Interviewer: What is the target?

Designer: DpdK, a phospholipase D-like domain-containing protein from Escherichia coli, possibly just one domain of it. Its site is a largely hydrophobic surface of helices, strands and loops. Every structure and outcome here is computed, and none of these binders has been made or tested.

Interviewer: Here is the target sequence: MFGQQSLSVQFSGLILYPELIWLISPWMSDFDVIDNRGGQWSFLDPSWGARMISFQELLATAVNNGCPLRIVTRKDTHSVVFIERLLMRLSPDHDMQYLYHENLHAKGLL

And the starting minibinder, with 75 residues in three helices: REEEILKALEELLDDIKKVKEERKKKKNEETEKKLEMLVFAFAVVFSMVSRYVGGELLESAKKKLEIVLEIYFDN

Co-folded model of the target and the binder:
């Protein structure tokens, strides 16, 4: 489906602005990223509980704690669902914005 | 509290290193996605904690981030 190395340029925003999170990816899906079964990560969010924590949950904690988030992705089924579910986790005054880019290809992003 | 932050970042860095080694053995779409998501997670955690730390702790966290980025861009 994707015959080029488009994934190699998706993180430019994350590197340049540590107080502002940019996620640039041609597709978004949720995935378990943090093992909190021992409780060692509860200092980030006490409401997590002793379980695996997904990327979407981590993003929600970050945004709800005042980290601005910007997402650029393609408008496909998985990405739309990801963004809708993430929005449901956010506080009313969140600083999260998203943009669907119809022709997202990895060319000299930085 | 600061010790918890450094331990957590080191744990995630170790997970990233493990996936880097998995990629060497089995380079496929699944291992690339796993590495990407862990790198994203590290960056998000770094952003969160960098607001609450300073001095030697912040510098230690920045050095870990540098290693993560070297691993990621060494594809």
């Amino acid at each position: 489906m994707f015959g080029q190395q488009s994934l190699s340029v998706q993180f430019s925003g994350l590197i340049l602005y540590p107080e502002l999170i940019w996620l640039i990816s041609p597709w978004m899906s949720d995935f378990d990223v943090i093992d909190n079964r021992g409780g060692q990560w509860s200092f980030l969010d006490p409401s997590w509980g002793a379980r695996m924590i997904s990327f979407q949950e981590l993003l929600a904690t970050a945004v709800n704690n005042g980290c601005p988030l910007r997402i650029v992705t393609r408008k496909d089924t998985h990405s739309v669902v990801f963004i809708e579910r993430l929005l449901m986790r956010l506080s009313p005054d969140h600083d999260m914005q998203y943009l669907y880019h119809e022709n997202l290809h990895a060319k000299g992003l930085l | 509290r600061e010790e918890e932050i450094l331990k957590a970042l080191e744990e995630l860095l170790d997970d990233i290193k493990k996936v880097k080694e998995e990629r060497k053995k089995k380079k496929n779409e699944e291992t690339e996605k796993k590495l990407e998501m862990l790198v994203f997670a590290f960056a998000v955690v770094f952003s969160m904690v960098s607001r609450y730390v300073g001095g030697e702790l912040l510098e230690s966290a920045k050095k870990k981030l540098e290693i993560v980025l070297e691993i990621y861009f060494d594809n």

Take a step with threonine in place of Met37, glutamine in place of Phe40 and alanine in place of Ser47 in the binder's second helix, plus alanine in place of Tyr72 in its third. What happens?

Designer: It scores far below the parent sequence, the best design so far, and has no reliable pose. In the parent, Met37 touches target Phe31 and Phe55, Phe40 target Leu14, Leu23 and Phe55, Ser47 target Ile21, and Tyr72 target Phe11. Removing both rings may strip away too much hydrophobic surface.

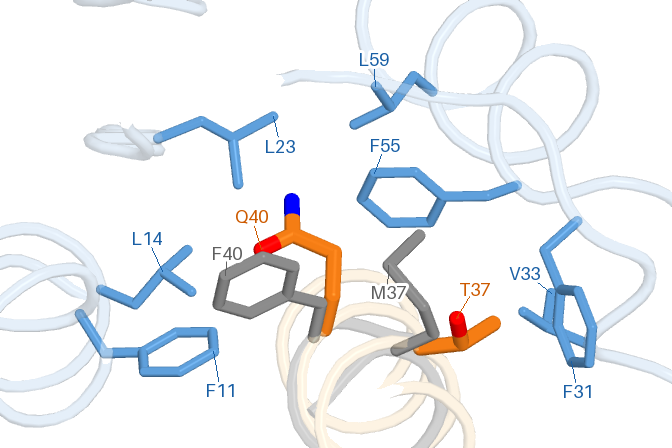
Glutamine in place of Phe40 and threonine in place of Met37, overlaid on the parent's pose near target Leu23, Phe31 and Phe55, with old side chains gray, new ones orange and target residues blue. Only one of the repeated predictions is pictured each time, with dashes for its possible hydrogen bonds; the text counts only contacts that most of the models share.

Interviewer: What about leucine in place of Ile5, asparagine in place of Glu11, glutamate in place of Val45 and proline in place of Phe73, spanning all three helices?

Designer: That scores far below the parent, with its placement uncertain. Ile5 normally meets target Phe43, and Glu11 hydrogen-bonds to target Gln40 and Trp41. Val45 nestles against target Trp41, Leu44 and Leu58, where burying a charge is probably costly. Proline could also disrupt the third helix.

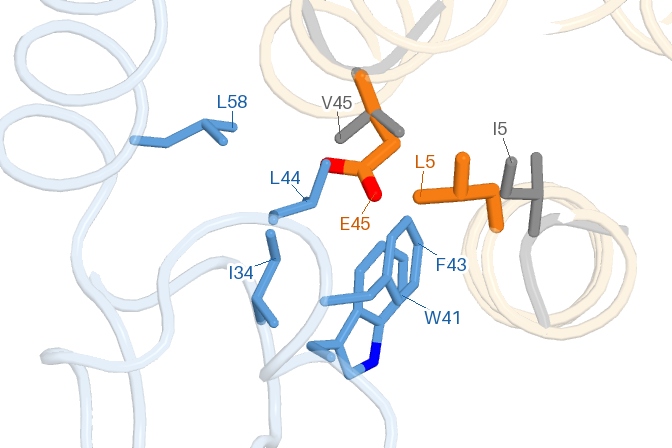
Glutamate in place of Val45 and leucine in place of Ile5, overlaid on the parent's pose near target Trp41, Phe43 and Leu58.

Interviewer: And aspartate in place of Glu11 alone, in the first helix?

Designer: It scores level with the parent, which stays. The shorter side chain loses the hydrogen bonds to target Gln40 and Trp41, suggesting that they contribute little.

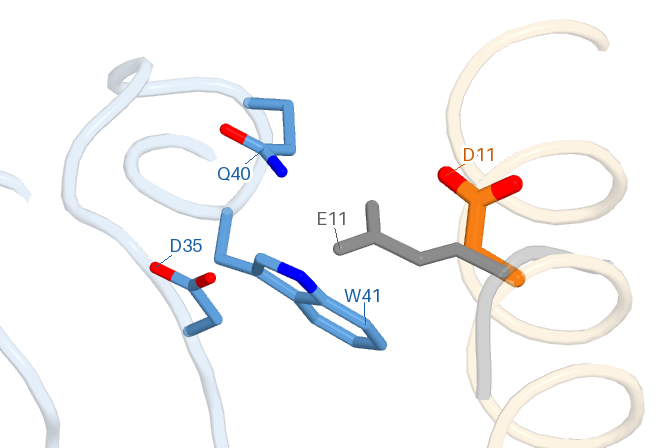
Aspartate in place of Glu11, near target Asp35, Gln40 and Trp41.

Interviewer: Suppose we put isoleucine in place of Phe40, valine in place of Tyr72 and leucine in place of Phe73?

Designer: The variant scores below the parent, and its pose is unreliable. Phe73 has no lasting target contact, but the other two rings cover target Phe11, Leu14, Leu23 and Phe55. Smaller branched side chains may fill that space less well, despite being hydrophobic.

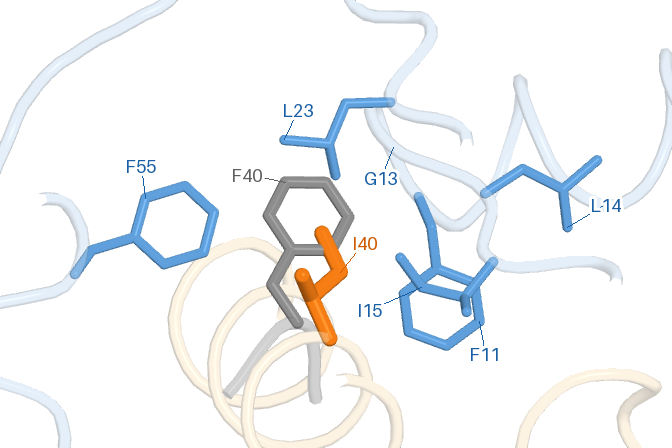
Isoleucine in place of Phe40, near target Leu14, Leu23 and Phe55.

Interviewer: How about valine in place of Glu4 and leucine in place of Ile5 in the first helix, with methionine in place of Phe46 and phenylalanine in place of Met48 in the second?

Designer: This step scores far below the parent, without a trustworthy pose. Originally Glu4 and Phe46 only graze the target, while Ile5 rests on its Phe43. Flexible Met48 fits among target Leu44, Thr61 and Ala62, where a rigid ring might clash.

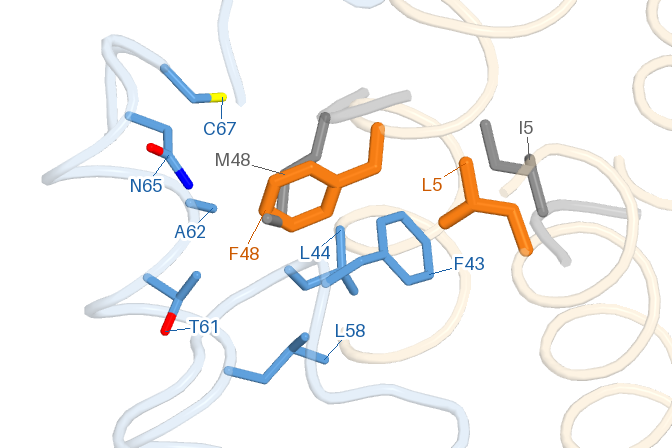
Phenylalanine in place of Met48 and leucine in place of Ile5, near target Phe43, Leu44 and Ala62.

Interviewer: What comes of aspartate in place of Phe40, leucine in place of Val44, isoleucine in place of Ser47 and tryptophan in place of Leu69?

Designer: It scores far below the parent, and no clear pose emerges. Aspartate would bring charge into Phe40's greasy patch. The other changes add bulk where Val44 meets target Ile21 and Leu58, Ser47 meets target Ile21, and Leu69, on the third helix, meets target Ile15. Charge or crowding could be responsible.

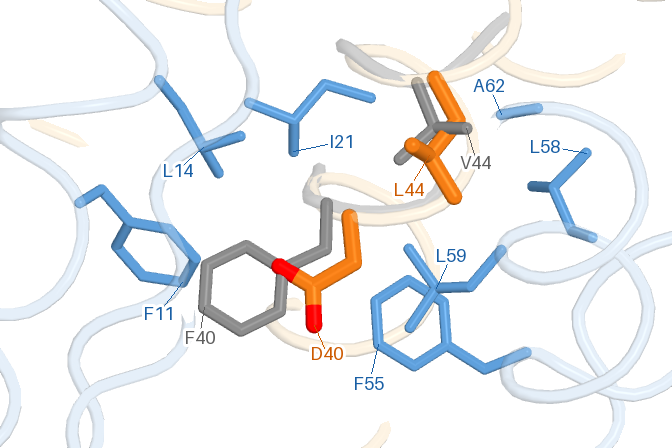
Aspartate in place of Phe40 and leucine in place of Val44, overlaid on the parent's pose near target Ile21, Phe55 and Leu58.

Interviewer: Consider asparagine in place of Lys26, in a loop, with glutamate in place of Lys33 and glutamate in place of Met37 in the second helix.

Designer: Together they score below the parent, leaving the pose in doubt. Lys26 has no steady contact, but Lys33 lies against target Trp27, and Met37 against target Phe31 and Phe55. Aromatic faces generally make poor partners for carboxylates.

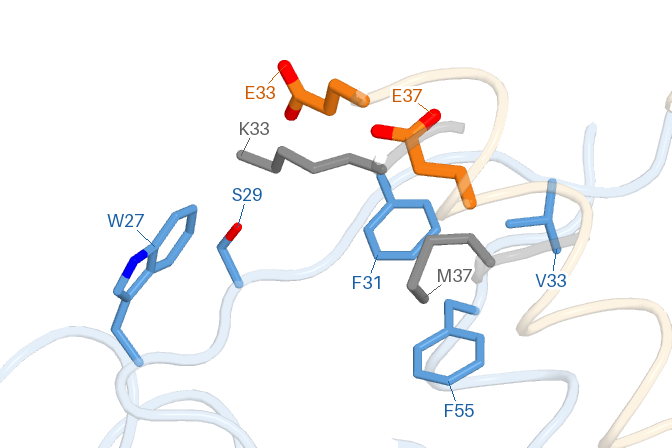
Glutamate in place of both Met37 and Lys33, near target Trp27, Phe31 and Phe55.

Interviewer: What does threonine in place of Met37 do by itself?

Designer: It scores above the parent and is carried forward. Threonine keeps the contacts with target Phe31 and Phe55, and binder Glu30 now reaches target Phe31 too. A compact, uncharged side chain may let the helix settle better against these rings. The first step's drop therefore probably involves its other changes.

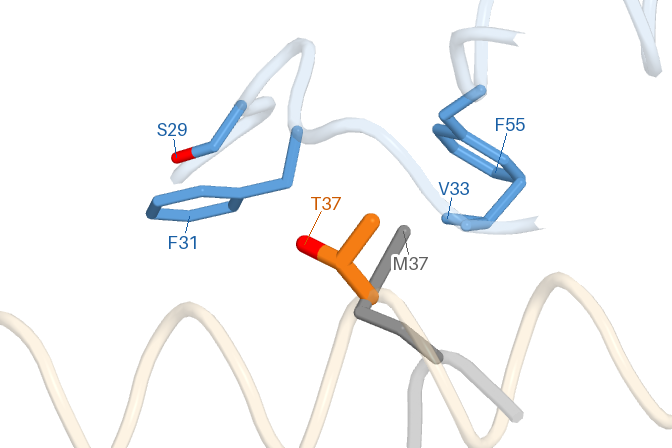
Threonine in place of Met37, near target Phe31 and Phe55.

Interviewer: Now glutamine in place of Glu11, alanine in place of Glu36, leucine in place of Ala41 and serine in place of Met48?

Designer: The combination scores far below the new parent sequence and cannot be placed reliably. In the parent, Glu11 hydrogen-bonds to target Trp41, while Glu36 hydrogen-bonds to target Ser25 and forms a salt bridge with target Lys107. Leucine may overfill Ala41's spot against target Val33, and serine would give up much of Met48's packing.

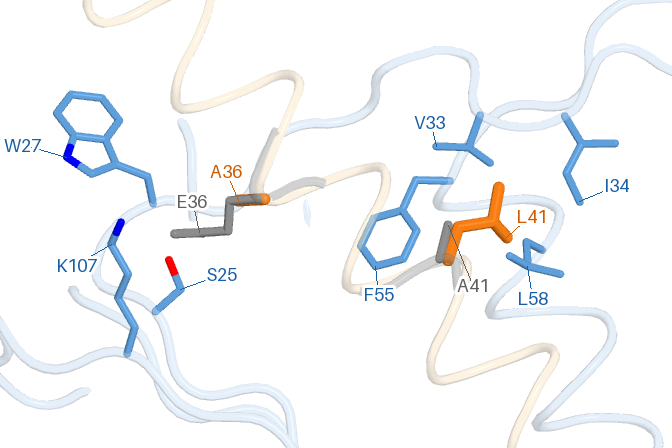
Leucine in place of Ala41 and alanine in place of Glu36, overlaid on the parent's pose near target Ser25, Val33 and Lys107.

Interviewer: And lysine in place of Phe40, methionine in place of Val44 and isoleucine in place of Phe73?

Designer: These score far below the parent, with no dependable pose. Phe40 sits on target Leu23, Ser25 and Phe55, a mostly nonpolar setting that probably disfavors lysine. Methionine may be too long for Val44's place against target Ile21 and Leu58.

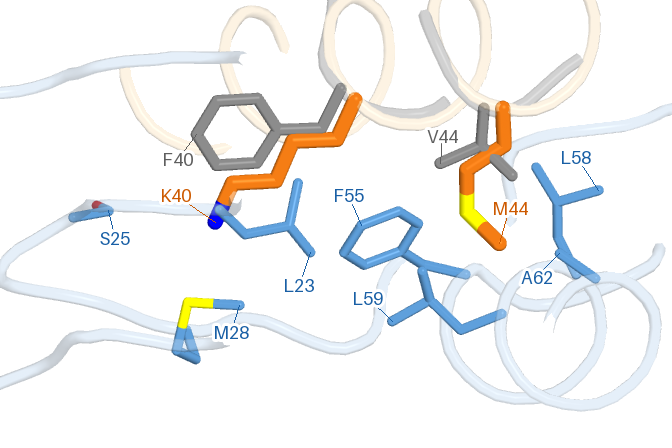
Lysine in place of Phe40 and methionine in place of Val44, overlaid on the parent's pose near target Leu23, Phe55 and Leu58.

Interviewer: How does isoleucine in place of Lys33 fare alone?

Designer: It scores below the parent. Lysine spans target Trp27 and Phe31, whereas isoleucine touches only Trp27. Binder Glu30 also loses target Phe31, and contacts shift around binder Phe40 and Ala41. Lysine's reach, and perhaps its positive charge, seems to suit these rings.

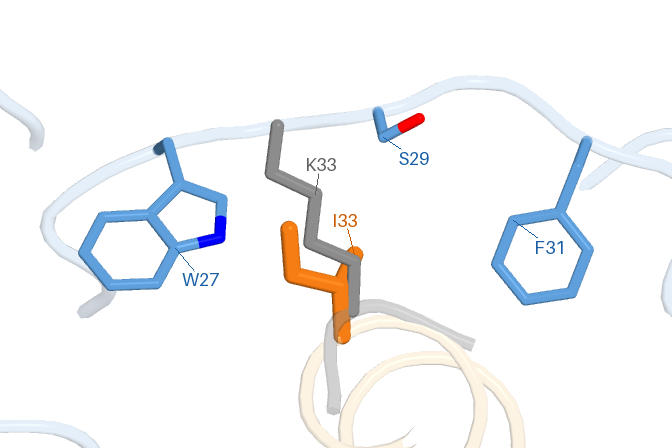
Isoleucine in place of Lys33, near target Trp27 and Phe31.

Interviewer: In the first helix, what about glutamine in place of Ala8, tyrosine in place of Leu9 and phenylalanine in place of Glu11?

Designer: That scores far below the parent. Ala8 tucks against target Trp41 and Phe43, while glutamine trades Phe43 for target Gln40. Tyrosine only brushes target Trp41, as leucine does, and phenylalanine loses Glu11's contacts. Binder Lys33 gains hydrogen bonds to target Ser25 and the Trp27 backbone, but crowding at position 8 may outweigh them.

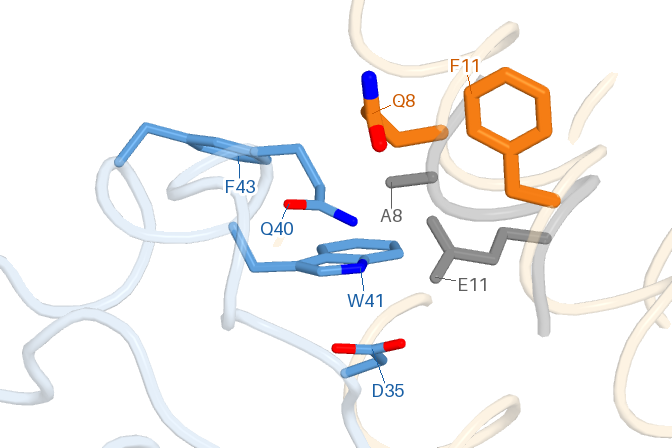
Glutamine in place of Ala8 and phenylalanine in place of Glu11, near target Gln40, Trp41 and Phe43.

Interviewer: In the second helix, take glutamine in place of Glu30, phenylalanine in place of Lys34, tyrosine in place of Phe40 and glutamate in place of Val44.

Designer: The design scores far below the parent, and its pose is unresolved. Glu30 and Lys34 ordinarily flank target Phe31. Tyrosine adds a hydroxyl to Phe40's mostly nonpolar setting, though my stronger suspicion is the charge facing target Ile21 and Leu58 from position 44.

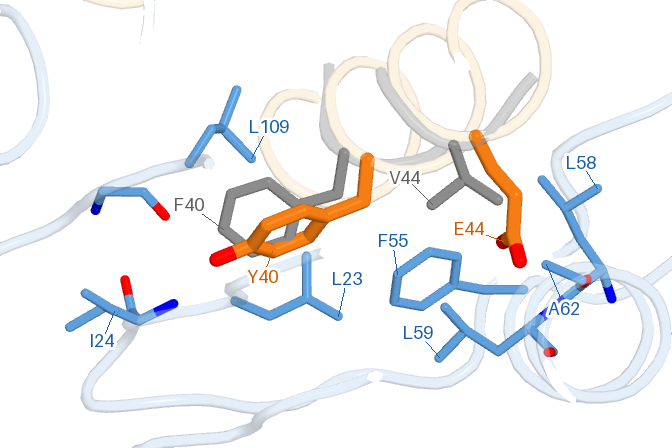
Tyrosine in place of Phe40 and glutamate in place of Val44, overlaid on the parent's pose near target Leu23, Phe55 and Leu58.

Interviewer: In the third helix, how about arginine in place of Lys62, phenylalanine in place of Leu65 and alanine in place of Phe73?

Designer: This scores above the parent, and all three changes are kept. None of the old side chains holds a steady target contact. Now Arg62 leans on target Ile15 and hydrogen-bonds to its backbone, Phe65 covers target Leu14 and Ile15, and Ala73 grazes target Gln4. Binder Ser47 and Ser50 also engage target Pro18, although Glu11 and Glu30 lose contacts. The gain plausibly comes from covering more of this target helix, but no change is isolated.

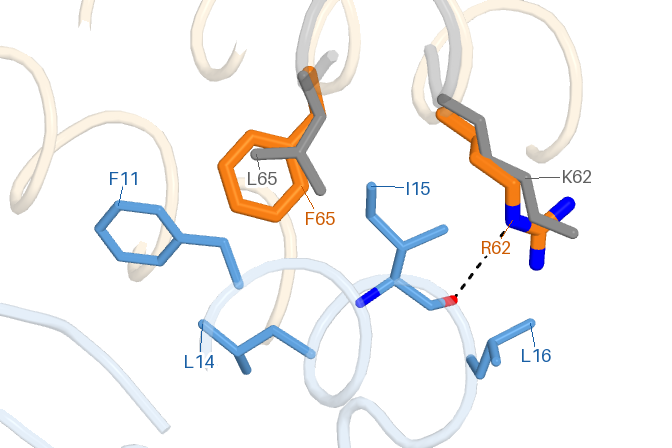
Phenylalanine in place of Leu65 and arginine in place of Lys62, near target Leu14 and Ile15.

Interviewer: What about just leucine in place of Ala8?

Designer: It scores below the parent. Leucine keeps target Trp41 and reaches target Ile34, but loses target Phe43. Despite some new contacts elsewhere, binder Leu12 comes off target Trp41 and binder Val44 off target Ile21. As with glutamine, the extra bulk seems to disturb a close fit.

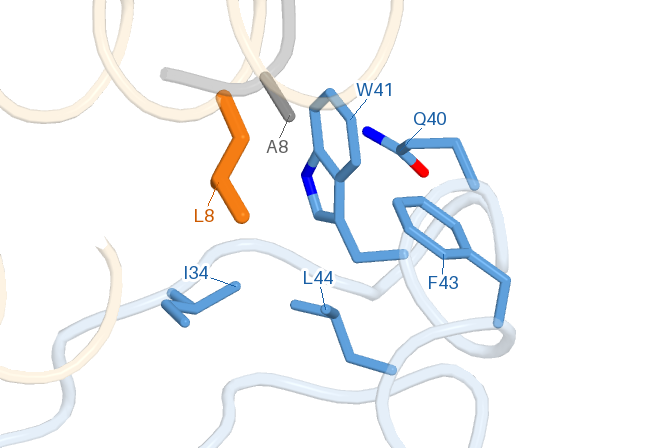
Leucine in place of Ala8, near target Ile34, Trp41 and Phe43.

Interviewer: And valine in place of Arg23, methionine in place of Glu36, alanine in place of Ser47 and glutamate in place of Asp74?

Designer: The set scores above the parent and replaces it. In the second helix, Met36 exchanges glutamate's hydrogen bond to target Ser25 for packing against target Leu7, Trp27 and Lys107. Ala47 keeps target Ile21 but gives up a hydrogen bond to the target's Pro18 backbone. Binder Glu30 and Lys34 regain target Phe31, while Leu69 leaves target Ile15. Positions 23 and 74 have no steady target contact before or after. Added nonpolar packing may explain the result, though the credit belongs to the group.

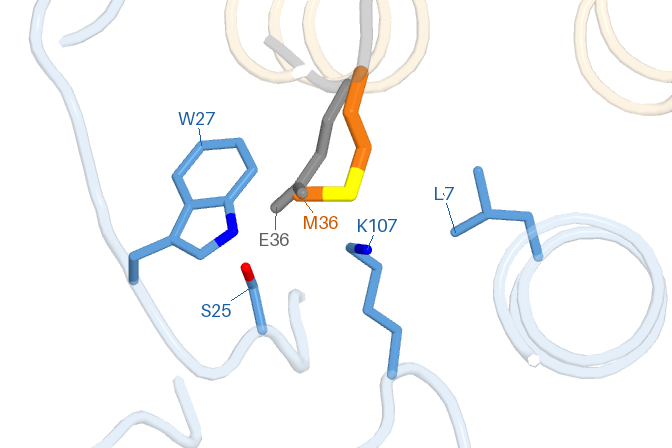
Methionine in place of Glu36, near target Leu7, Trp27 and Lys107.

Interviewer: What follows from arginine in place of Leu12, tyrosine in place of Lys34, glutamine in place of Phe40 and alanine in place of Tyr72?

Designer: The variant scores below the parent. Arg12 still touches target Trp41, and Tyr34 target Phe31. Gln40, however, keeps only target Leu23 and Phe55, losing Leu7, Phe11 and Ser25, and Ala72 loses tyrosine's contacts with target Gln4 and Leu7. The missing rings probably leave that target helix poorly covered.

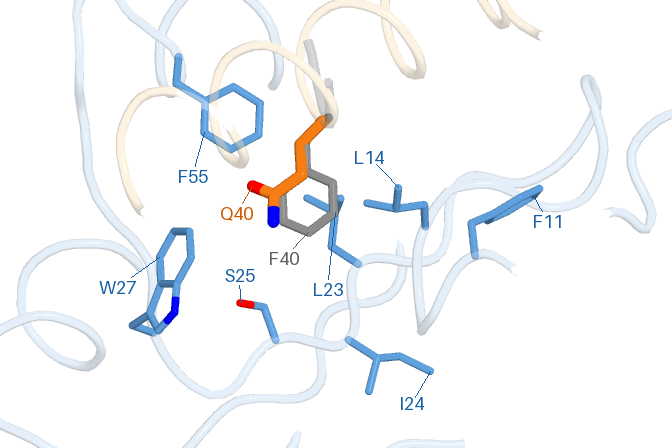
Glutamine in place of Phe40, near target Phe11, Leu23 and Phe55.

Interviewer: Which design is best overall?

Designer: The parent of that step, carrying Val23, Met36, Thr37, Ala47, Arg62, Phe65, Ala73 and Glu74. It scores far above the start, with a confidently predicted interface.

Its sequence is: REEEILKALEELLDDIKKVKEEVKKKKNEETEKKLMTLVFAFAVVFAMVSRYVGGELLESARKKFEIVLEIYAEN

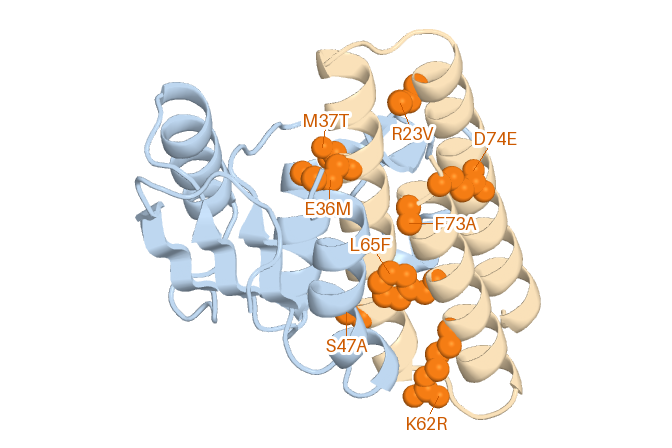
The final complex, with the target pale blue, the binder pale orange and side chains that differ from the start as orange spheres.

Interviewer: So what does this target want from a binder?

Designer: The predictions favor a closely fitted, mostly nonpolar second helix. Phe40 spans target Leu7, Phe11, Leu23 and Phe55, while Val44, Val45 and Met48 cover the patch around target Leu44, Leu58 and Ala62. Compact Thr37 and long Lys33 suit the target's aromatic rings, and Met36 reaches target Leu7 and Trp27. Small alanine fits position 8, against target Trp41 and Phe43, whereas Glu11's hydrogen bonds look dispensable. On the third helix, the favored design uses Arg62 and the rings of Phe65 and Tyr72 to cover the target from Gln4 to Ile15.

The predictions argue against enlarging Ala8 or putting isoleucine in place of Lys33. They also disfavor replacing Phe40, burying charge at binder positions 40, 44 or 45, and adding bulk at 41 or 44, though that evidence comes only from combined changes.